# Mutating a nanobody against ClpS

The target was the ATP-dependent Clp protease adapter protein ClpS, from unclassified Spirulinaceae.

Target sequence: MSTKVLDKPSVVEKTSTIRKPAPRYRVLLHNDDFNSMEYVVQTLMKTVAGLTQPQAVSIMMEAHNSGIALVITCALEHAEFYCETLCNHGLTSTIEPDE

Starting nanobody, numbered sequentially: QVKLQESGGGLVQPGESLTLSCAVSVRDFNIGIMGWYRQAPGKQREMVASIYYDGRTKYLDSVKGRFTVSRDNTKNTVKLQMNSLKPEDTAIYYCNAQIRRGGLRYNYWGQGTQVTVSS

Folding the sequences together gives this model.
């Protein structure tokens, strides 16, 4: 699925489909060399409610080893909040459509 | 609106070189980070090289000294010079761009280009 622009014609998504799910976005964490592993883990746990320490460690390690890790998949507004919050705490986070 | 087009993949012998290139079609946005990821069959996609707008670079340890990433900020093009290629470098290589839009950082991928190093 390519990136969707909210300014599509007025009949976008609402009228065209029978089985189209609500758009979801992936929140990604990218490797960084500036923050300690402990800081990354704690920041993930504070930002994403319900994320356990083992889960946060796993995400941090995947970003370290592979350069990129999935944090969570959620609705756009939540993805925007998480991405902005992680970046405001000095981490490198991006969002992309879940396809 | 944002499109990434890779080129330069192919089949080579061990020890040979390839240059990958990727052009990113975007208007009026600086691309903060550009780079290359790869994915071999049965493995996770991994970062190979990334380059910041200011020219700072990062590399996967196994490619350091063999691969060089560069970017042209006026053309929004990123290149990966791959020297001394090994069979282990065989993978689909994906161009990646992180673009700040409306206060958020968005992640974009190309379609991928196959690099095969015969054994």
């Amino acid at each position: 699925m390519s990136t969707k622009v909210l300014d599509k014609p007025s009949v976008v998504e609402k009228t065209s489909t029978i089985r189209k799910p609500a758009p979801r976005y992936r929140v990604l964490l990218h490797n960084d060399d500036f923050n300690s592993m402990e800081y990354v883990v704690q920041t993930l746990m504070k930002t994403v409610a319900g994320l356990t320490q083992p889960q946060a460690v796993s995400i941090m390690m995947e970003a370290h080893n592979s350069g990129i890790a999935l944090v969570i998949t959620c609705a756009l507004e939540h993805a925007e909040f998480y991405c902005e919050t992680l970046c405001n705490h000095g981490l490198t986070s991006t969002i992309e459509p879940d396809e | 609106q944002v499109k990434l087009q890779e080129s330069g993949g192919g089949l080579v012998q061990p020890g040979e070189s390839l240059t990958l290139s990727c052009a990113v079609s975007v208007r009026d946005f600086n691309i903060g980070i550009m780079g290359w990821y790869r994915q071999a069959p049965g493995k996770q996609r991994e970062m190979v090289a990334s380059i910041y707008y200011d020219g700072r670079t990062k590399y996967l340890d196994s490619v350091k000294g063999r691969f060089t990433v560069s970017r042209d900020n006026t053309k929004n093009t990123v290149k990966l010079q791959m020297n001394s290629l090994k069979p282990e470098d065989t993978a689909i290589y994906y161009c990646n761009a992180q673009i700040r839009r409306g206060g958020l950082r968005y992640n974009y991928w190309g379609q991928g280009t196959q690099v095969t190093v015969s054994s």

All structures and effects on binding came from computation, not from experiment.

## Step 1: R to V at position 105, Y to Q at position 108

This variant was predicted to be affinity-lowering. In the starting template, binder R105 lay against target T94 and made a backbone hydrogen bond with target I95, while binder Y108 had no steady contact. The variant could not be placed reliably, leaving the cause unclear.

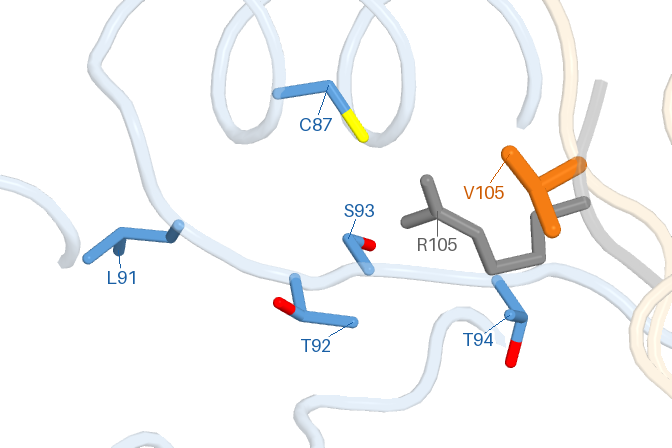
R to V at position 105 (old side chain gray, new orange), with target C87, T92 and T94 in blue. The close-ups each come from a single predicted structure, whose polar contacts are dashed; only those that persist from model to model count as bonds in the text.

## Step 2: L to R at position 104, Y to E at position 106

The model suggested that these mutations left affinity lower than before. Binder L104 had rested on target E80 and E84, and binder Y106 on target I95. The new pose was uncertain, but charged replacements may have spoiled that packing.

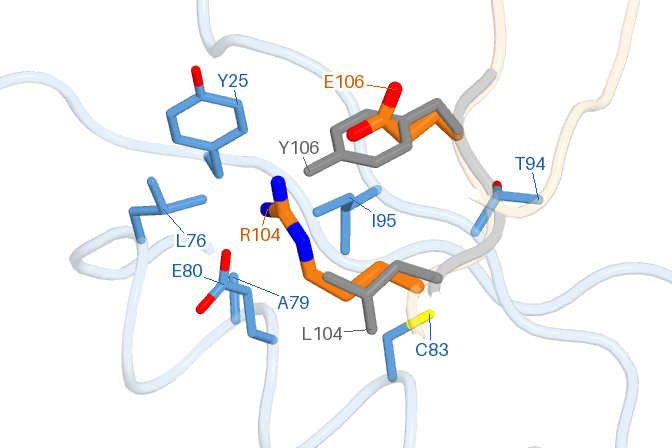
L to R at position 104 and Y to E at position 106, overlaid on the template pose near target E80 and I95.

## Step 3: K to P at position 58, L to S at position 104

For this pair, the model expected binding to fall sharply. Binder K58 had formed a salt bridge with target D33. No dependable pose emerged; proline may have distorted the binder's backbone, or serine may have been too small to cover the target helix.

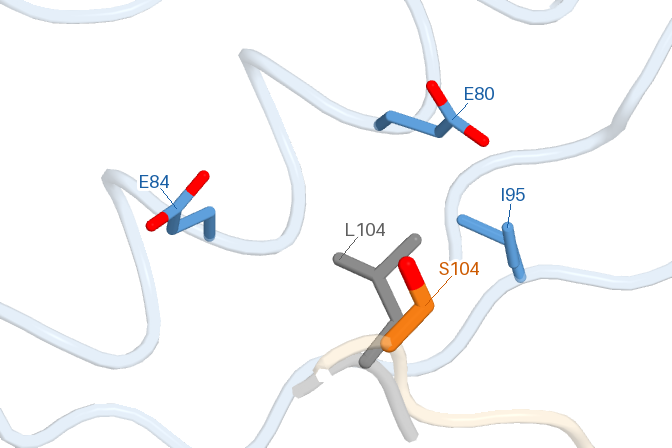
L to S at position 104, overlaid on the template pose near target E80, E84 and I95.

## Step 4: R to V at position 56, N to I at position 107

In short, much worse binding was predicted. Binder R56 had no steady contact, but N107 had nestled against target L28 and T94, hydrogen-bonding to E96 and the I95 backbone. The new contacts were unresolved, although isoleucine's side chain cannot form hydrogen bonds.

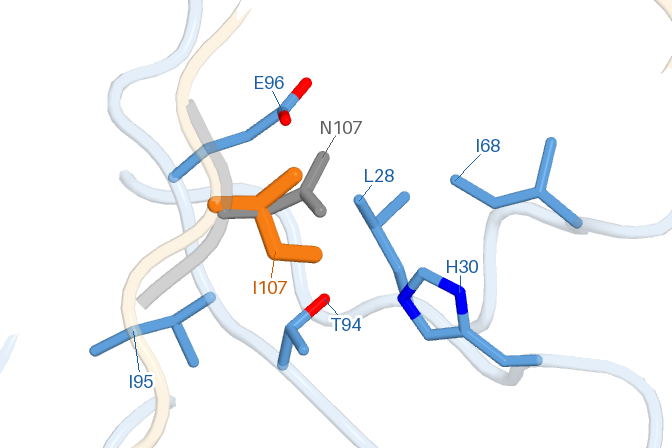
N to I at position 107, overlaid on the template pose near target L28, T94 and E96.

## Step 5: Q to Y at position 98, R to K at position 105

The computed call was worse binding. Binder Q98 had hydrogen-bonded to target H30 and touched T94. Lysine kept the charge at 105, whereas tyrosine added a bulky ring at 98, but without a trustworthy pose neither could be blamed alone.

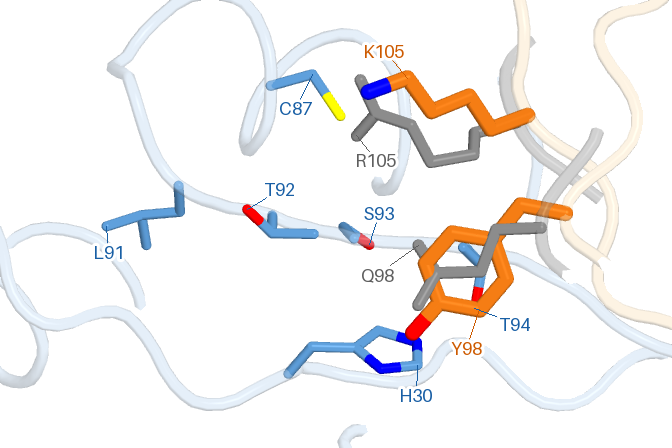
Q to Y at position 98 and R to K at position 105, near target H30 and T94.

## Step 6: L to I at position 104, R to K at position 105

This variant was modelled as affinity-lowering. Both mutations were conservative, at binder positions that had touched target E80, E84 and T94. Its placement was uncertain, and the contacts did not explain the loss.

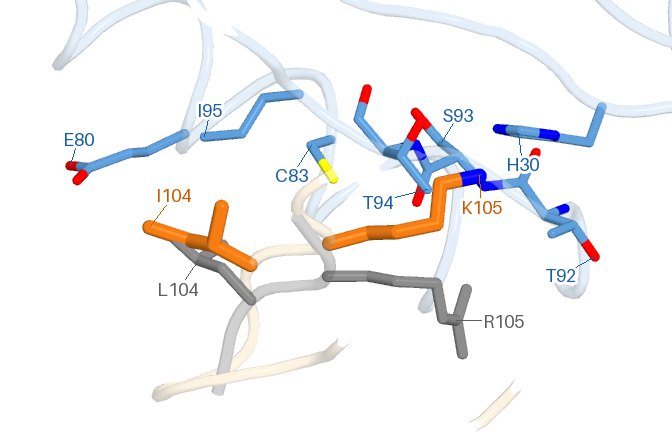
L to I at position 104 and R to K at position 105, overlaid on the template pose near target E80 and T94.

## Step 7: Y to V at position 106, N to Q at position 107

The model suggested far lower affinity and gave no reliable pose. Valine removed the binder ring that had lain on target I95. Glutamine kept the amide at 107 but lengthened its reach, possibly misaligning it with target E96.

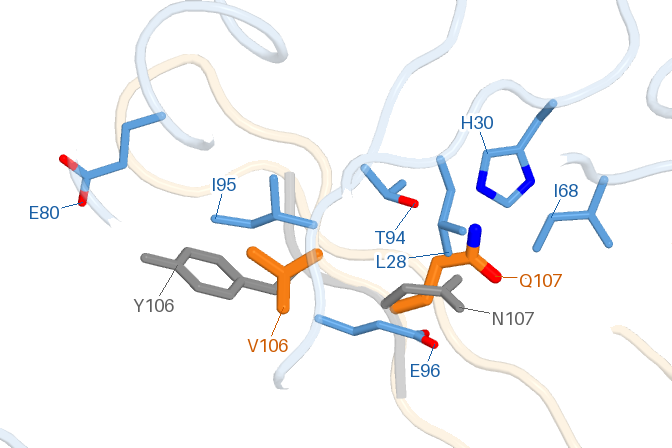
Y to V at position 106 and N to Q at position 107, overlaid on the template pose near target I95 and E96.

## Step 8: Y to F at position 106, Y to N at position 108

Here the model expected binding to hold. Binder F106 rested on target I95 as tyrosine had, suggesting that the ring sufficed for this contact. Binder position 108 still had no steady partner, and R105 gained contact with target C87. The template stayed unchanged.

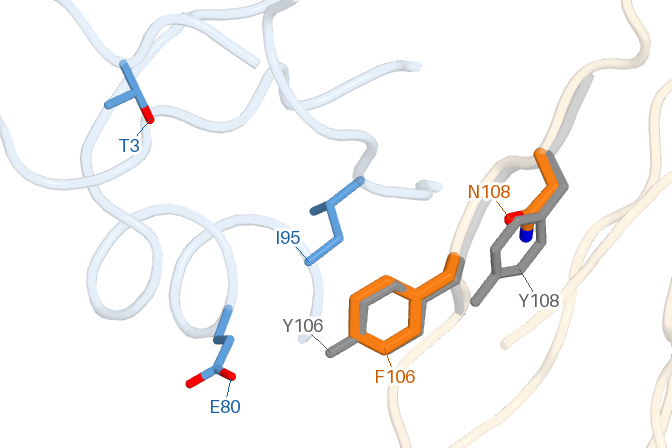
Y to F at position 106 and Y to N at position 108, with target T3, E80 and I95.

## Step 9: R to V at position 56, Q to L at position 98

In short, worse binding was predicted. Binder position 56 had no steady contact to lose, whereas leucine could not reproduce the hydrogen bond from binder Q98 to target H30. That was a plausible cause, though the new geometry was uncertain.

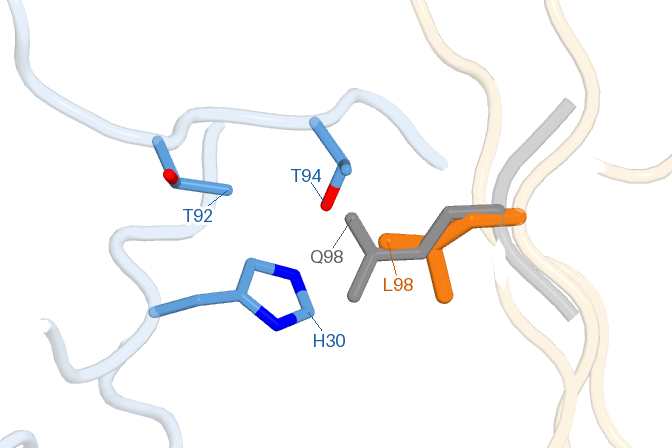
Q to L at position 98, near target H30, T92 and T94.

## Step 10: Y to E at position 106, N to D at position 107

The computed call was far worse binding. Acids replaced the binder's ring on target I95 and its amide bonded to target E96. No clear pose resulted, but repulsion from target E80 and E96 was a reasonable inference.

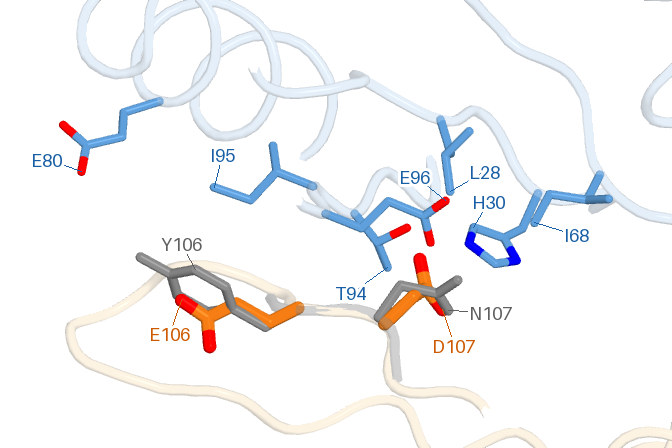
Y to E at position 106 and N to D at position 107, overlaid on the template pose near target E80 and E96.

## Step 11: R to S at position 105, Y to F at position 108

This variant was predicted to be affinity-enhancing and became the template. Binder S105 gave up arginine's packing against target T94 but kept the backbone bond to I95. Binder F108 made no steady contact, while Y106 gained a hydrogen bond to target E80. A smaller residue at 105 may have let the loop settle, although neither mutation was tested alone.

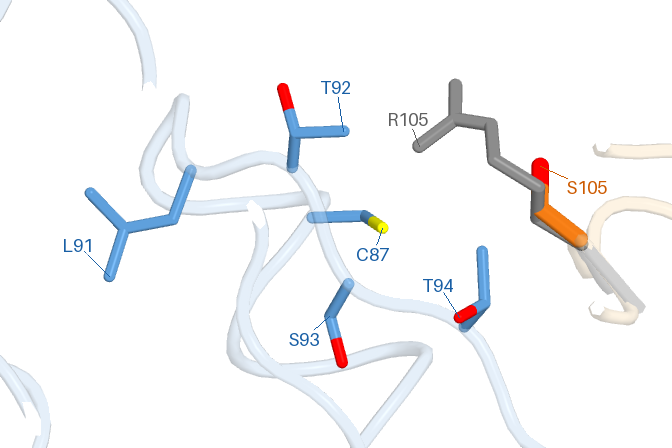
R to S at position 105, near target C87, S93 and T94.

## Step 12: Q to N at position 98, S to Q at position 105

The model suggested affinity far below the new template's. The pose was unresolved. The shorter amide at binder position 98 may have fallen short of target H30, or added length at 105 may have disturbed the backbone pairing with target I95.

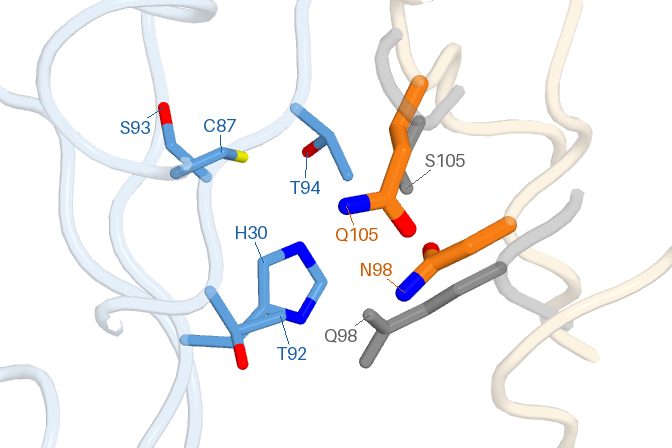
Q to N at position 98 and S to Q at position 105, near target H30 and T94.

## Step 13: L to N at position 104, N to Y at position 107

For this pair, binding was expected to fall steeply. Asparagine made the binder's contact point on the target helix polar, and tyrosine may have crowded the space N107 had occupied beside target L28 and T94. No reliable structure distinguished these explanations.

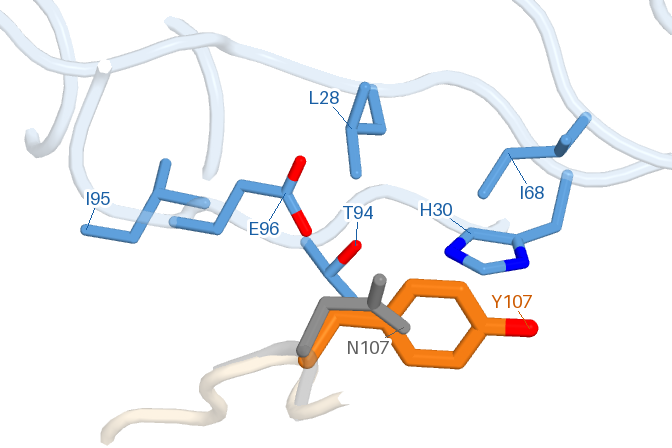
N to Y at position 107, overlaid on the template pose near target L28, T94 and E96.

## Step 14: I to L at position 33, K to W at position 58

In short, much worse binding was predicted. Binder I33 had no steady contact, while tryptophan replaced the lysine paired with target D33. A large ring may have fitted that polar patch poorly, but the variant's position remained uncertain.

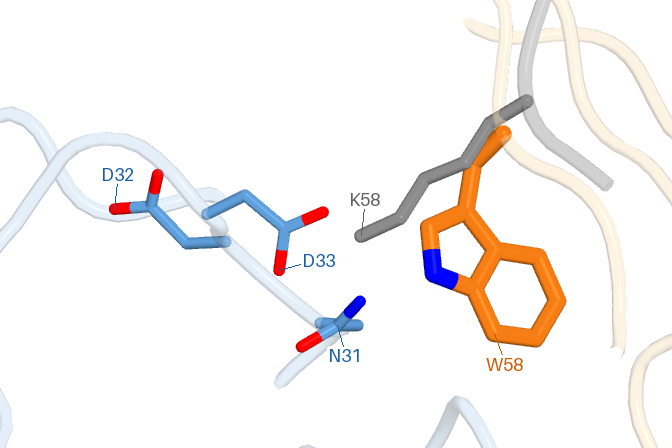
K to W at position 58, near target N31, D32 and D33.

## Step 15: Q to E at position 98, N to D at position 107

The computed call was far worse binding, with no dependable pose. The binder amides bonded to target H30 and E96 became acids of similar shape. This pointed to charge or lost hydrogen-bond donors rather than size.

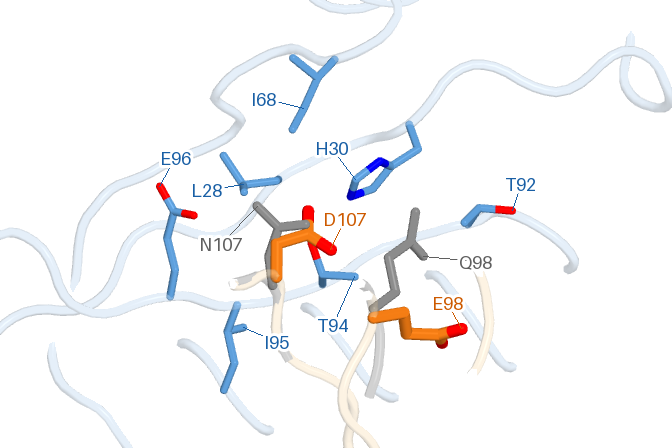
Q to E at position 98 and N to D at position 107, overlaid on the template pose near target H30 and E96.

## Step 16: K to N at position 58, L to I at position 104

This variant was modelled as strongly affinity-enhancing and became the template. Binder N58 only grazed target D33, so the salt bridge appeared dispensable. Binder I104 kept contact with target E80 and E84 and also reached I95, while binder S105 gained packing against target T94.

Isoleucine branches closer to the backbone than leucine and may have fitted better between helix and strand. Yet it had accompanied a predicted loss in step 6, so any benefit may have depended on its neighbours, and N58 could also have contributed.

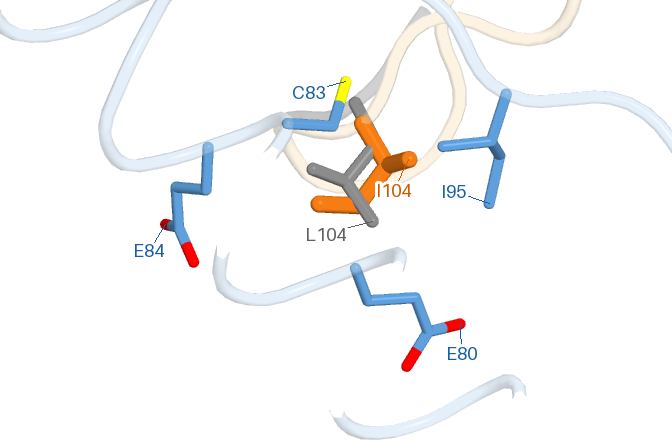
L to I at position 104, near target E80, E84 and I95.

## Step 17: Y to H at position 106, N to R at position 107

The model suggested that these mutations left affinity far lower. Binder H106 may have been too short to keep tyrosine's bond to target E80. Arginine complemented target E96 in charge but was perhaps too long for the N107 site. The new contacts could not be established.

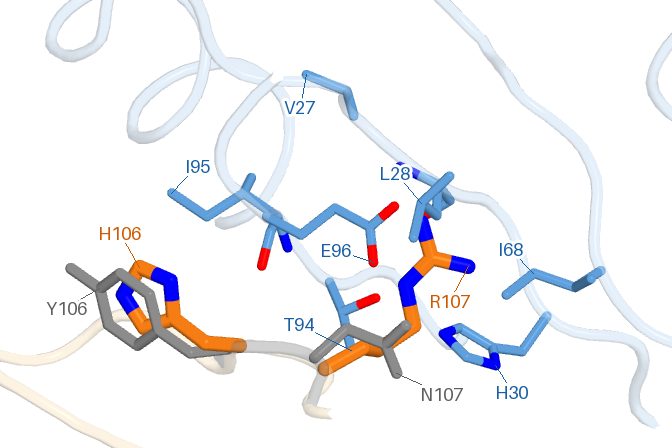
Y to H at position 106 and N to R at position 107, overlaid on the template pose near target L28, I95 and E96.

## Step 18: G to M at position 103, Y to R at position 106

The model expected binding to fall sharply and could not settle on a pose. Binder G103 had only brushed target E84, but methionine may have restricted the loop's turn. Arginine removed the binder's aromatic contact with target I95.

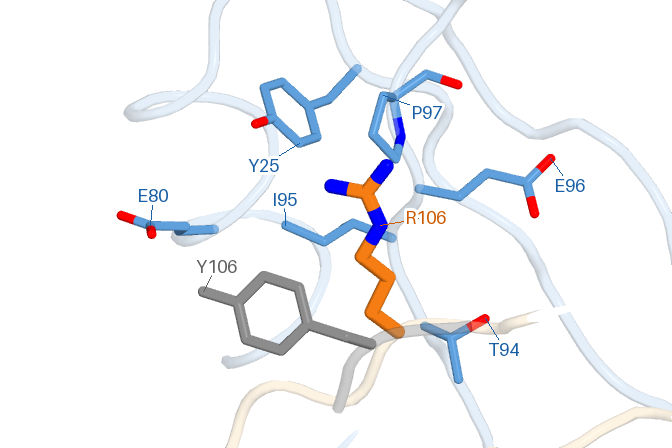
Y to R at position 106, overlaid on the template pose near target Y25, E80 and I95.

## Step 19: I to L at position 104, S to V at position 105

In short, much worse binding was predicted. The pose was uncertain, but leucine in earlier templates had lacked isoleucine's contact with target I95. Valine, also part of the predicted loss in step 1, may have fitted less well than serine beside target T94.

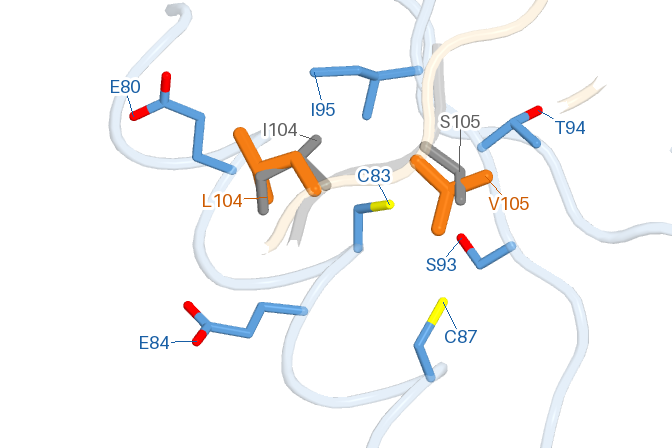
I to L at position 104 and S to V at position 105, near target E80, E84, T94 and I95.

## The final design

The best design came from step 16, with predicted binding far better than the start. It carried K to N at position 58, L to I at position 104, R to S at position 105 and Y to F at position 108.

Final sequence: QVKLQESGGGLVQPGESLTLSCAVSVRDFNIGIMGWYRQAPGKQREMVASIYYDGRTNYLDSVKGRFTVSRDNTKNTVKLQMNSLKPEDTAIYYCNAQIRRGGISYNFWGQGTQVTVSS

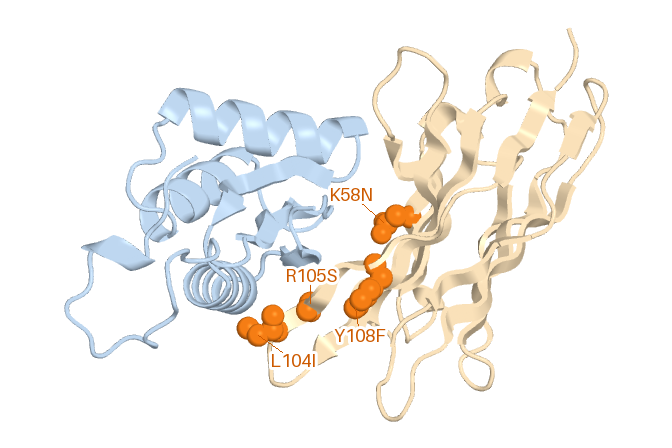
The final complex, with the target pale blue, the binder pale orange and the mutated side chains as orange spheres.

## What ClpS wanted from a binder

The predictions favored a CDR3 loop lying along the target strand from S93 to E96, with binder positions 105 and 107 bonded to the backbone of target I95. The binder framework added support that no mutation tested: Y37 and W109 against target I68, W109 bonded to target E96, and M47 bonded through its backbone to target S66.

On the binder, they favored glutamine at 98 for target H30, a branched hydrophobic isoleucine at 104 between helix and strand, a small serine at 105, and an aromatic ring at 106, where tyrosine could also bond to target E80. Asparagine at 107 was the most consistent preference, since every variant replacing it was predicted to bind far worse. Position 58 did not need a positive charge, and 108 made no steady contact.

The predictions disfavored acids at binder positions 98, 106 and 107, resized amides at 98 and 107, polar residues at 104, and proline or tryptophan at 58. Because mutations always came in pairs, each single-position preference remained an inference.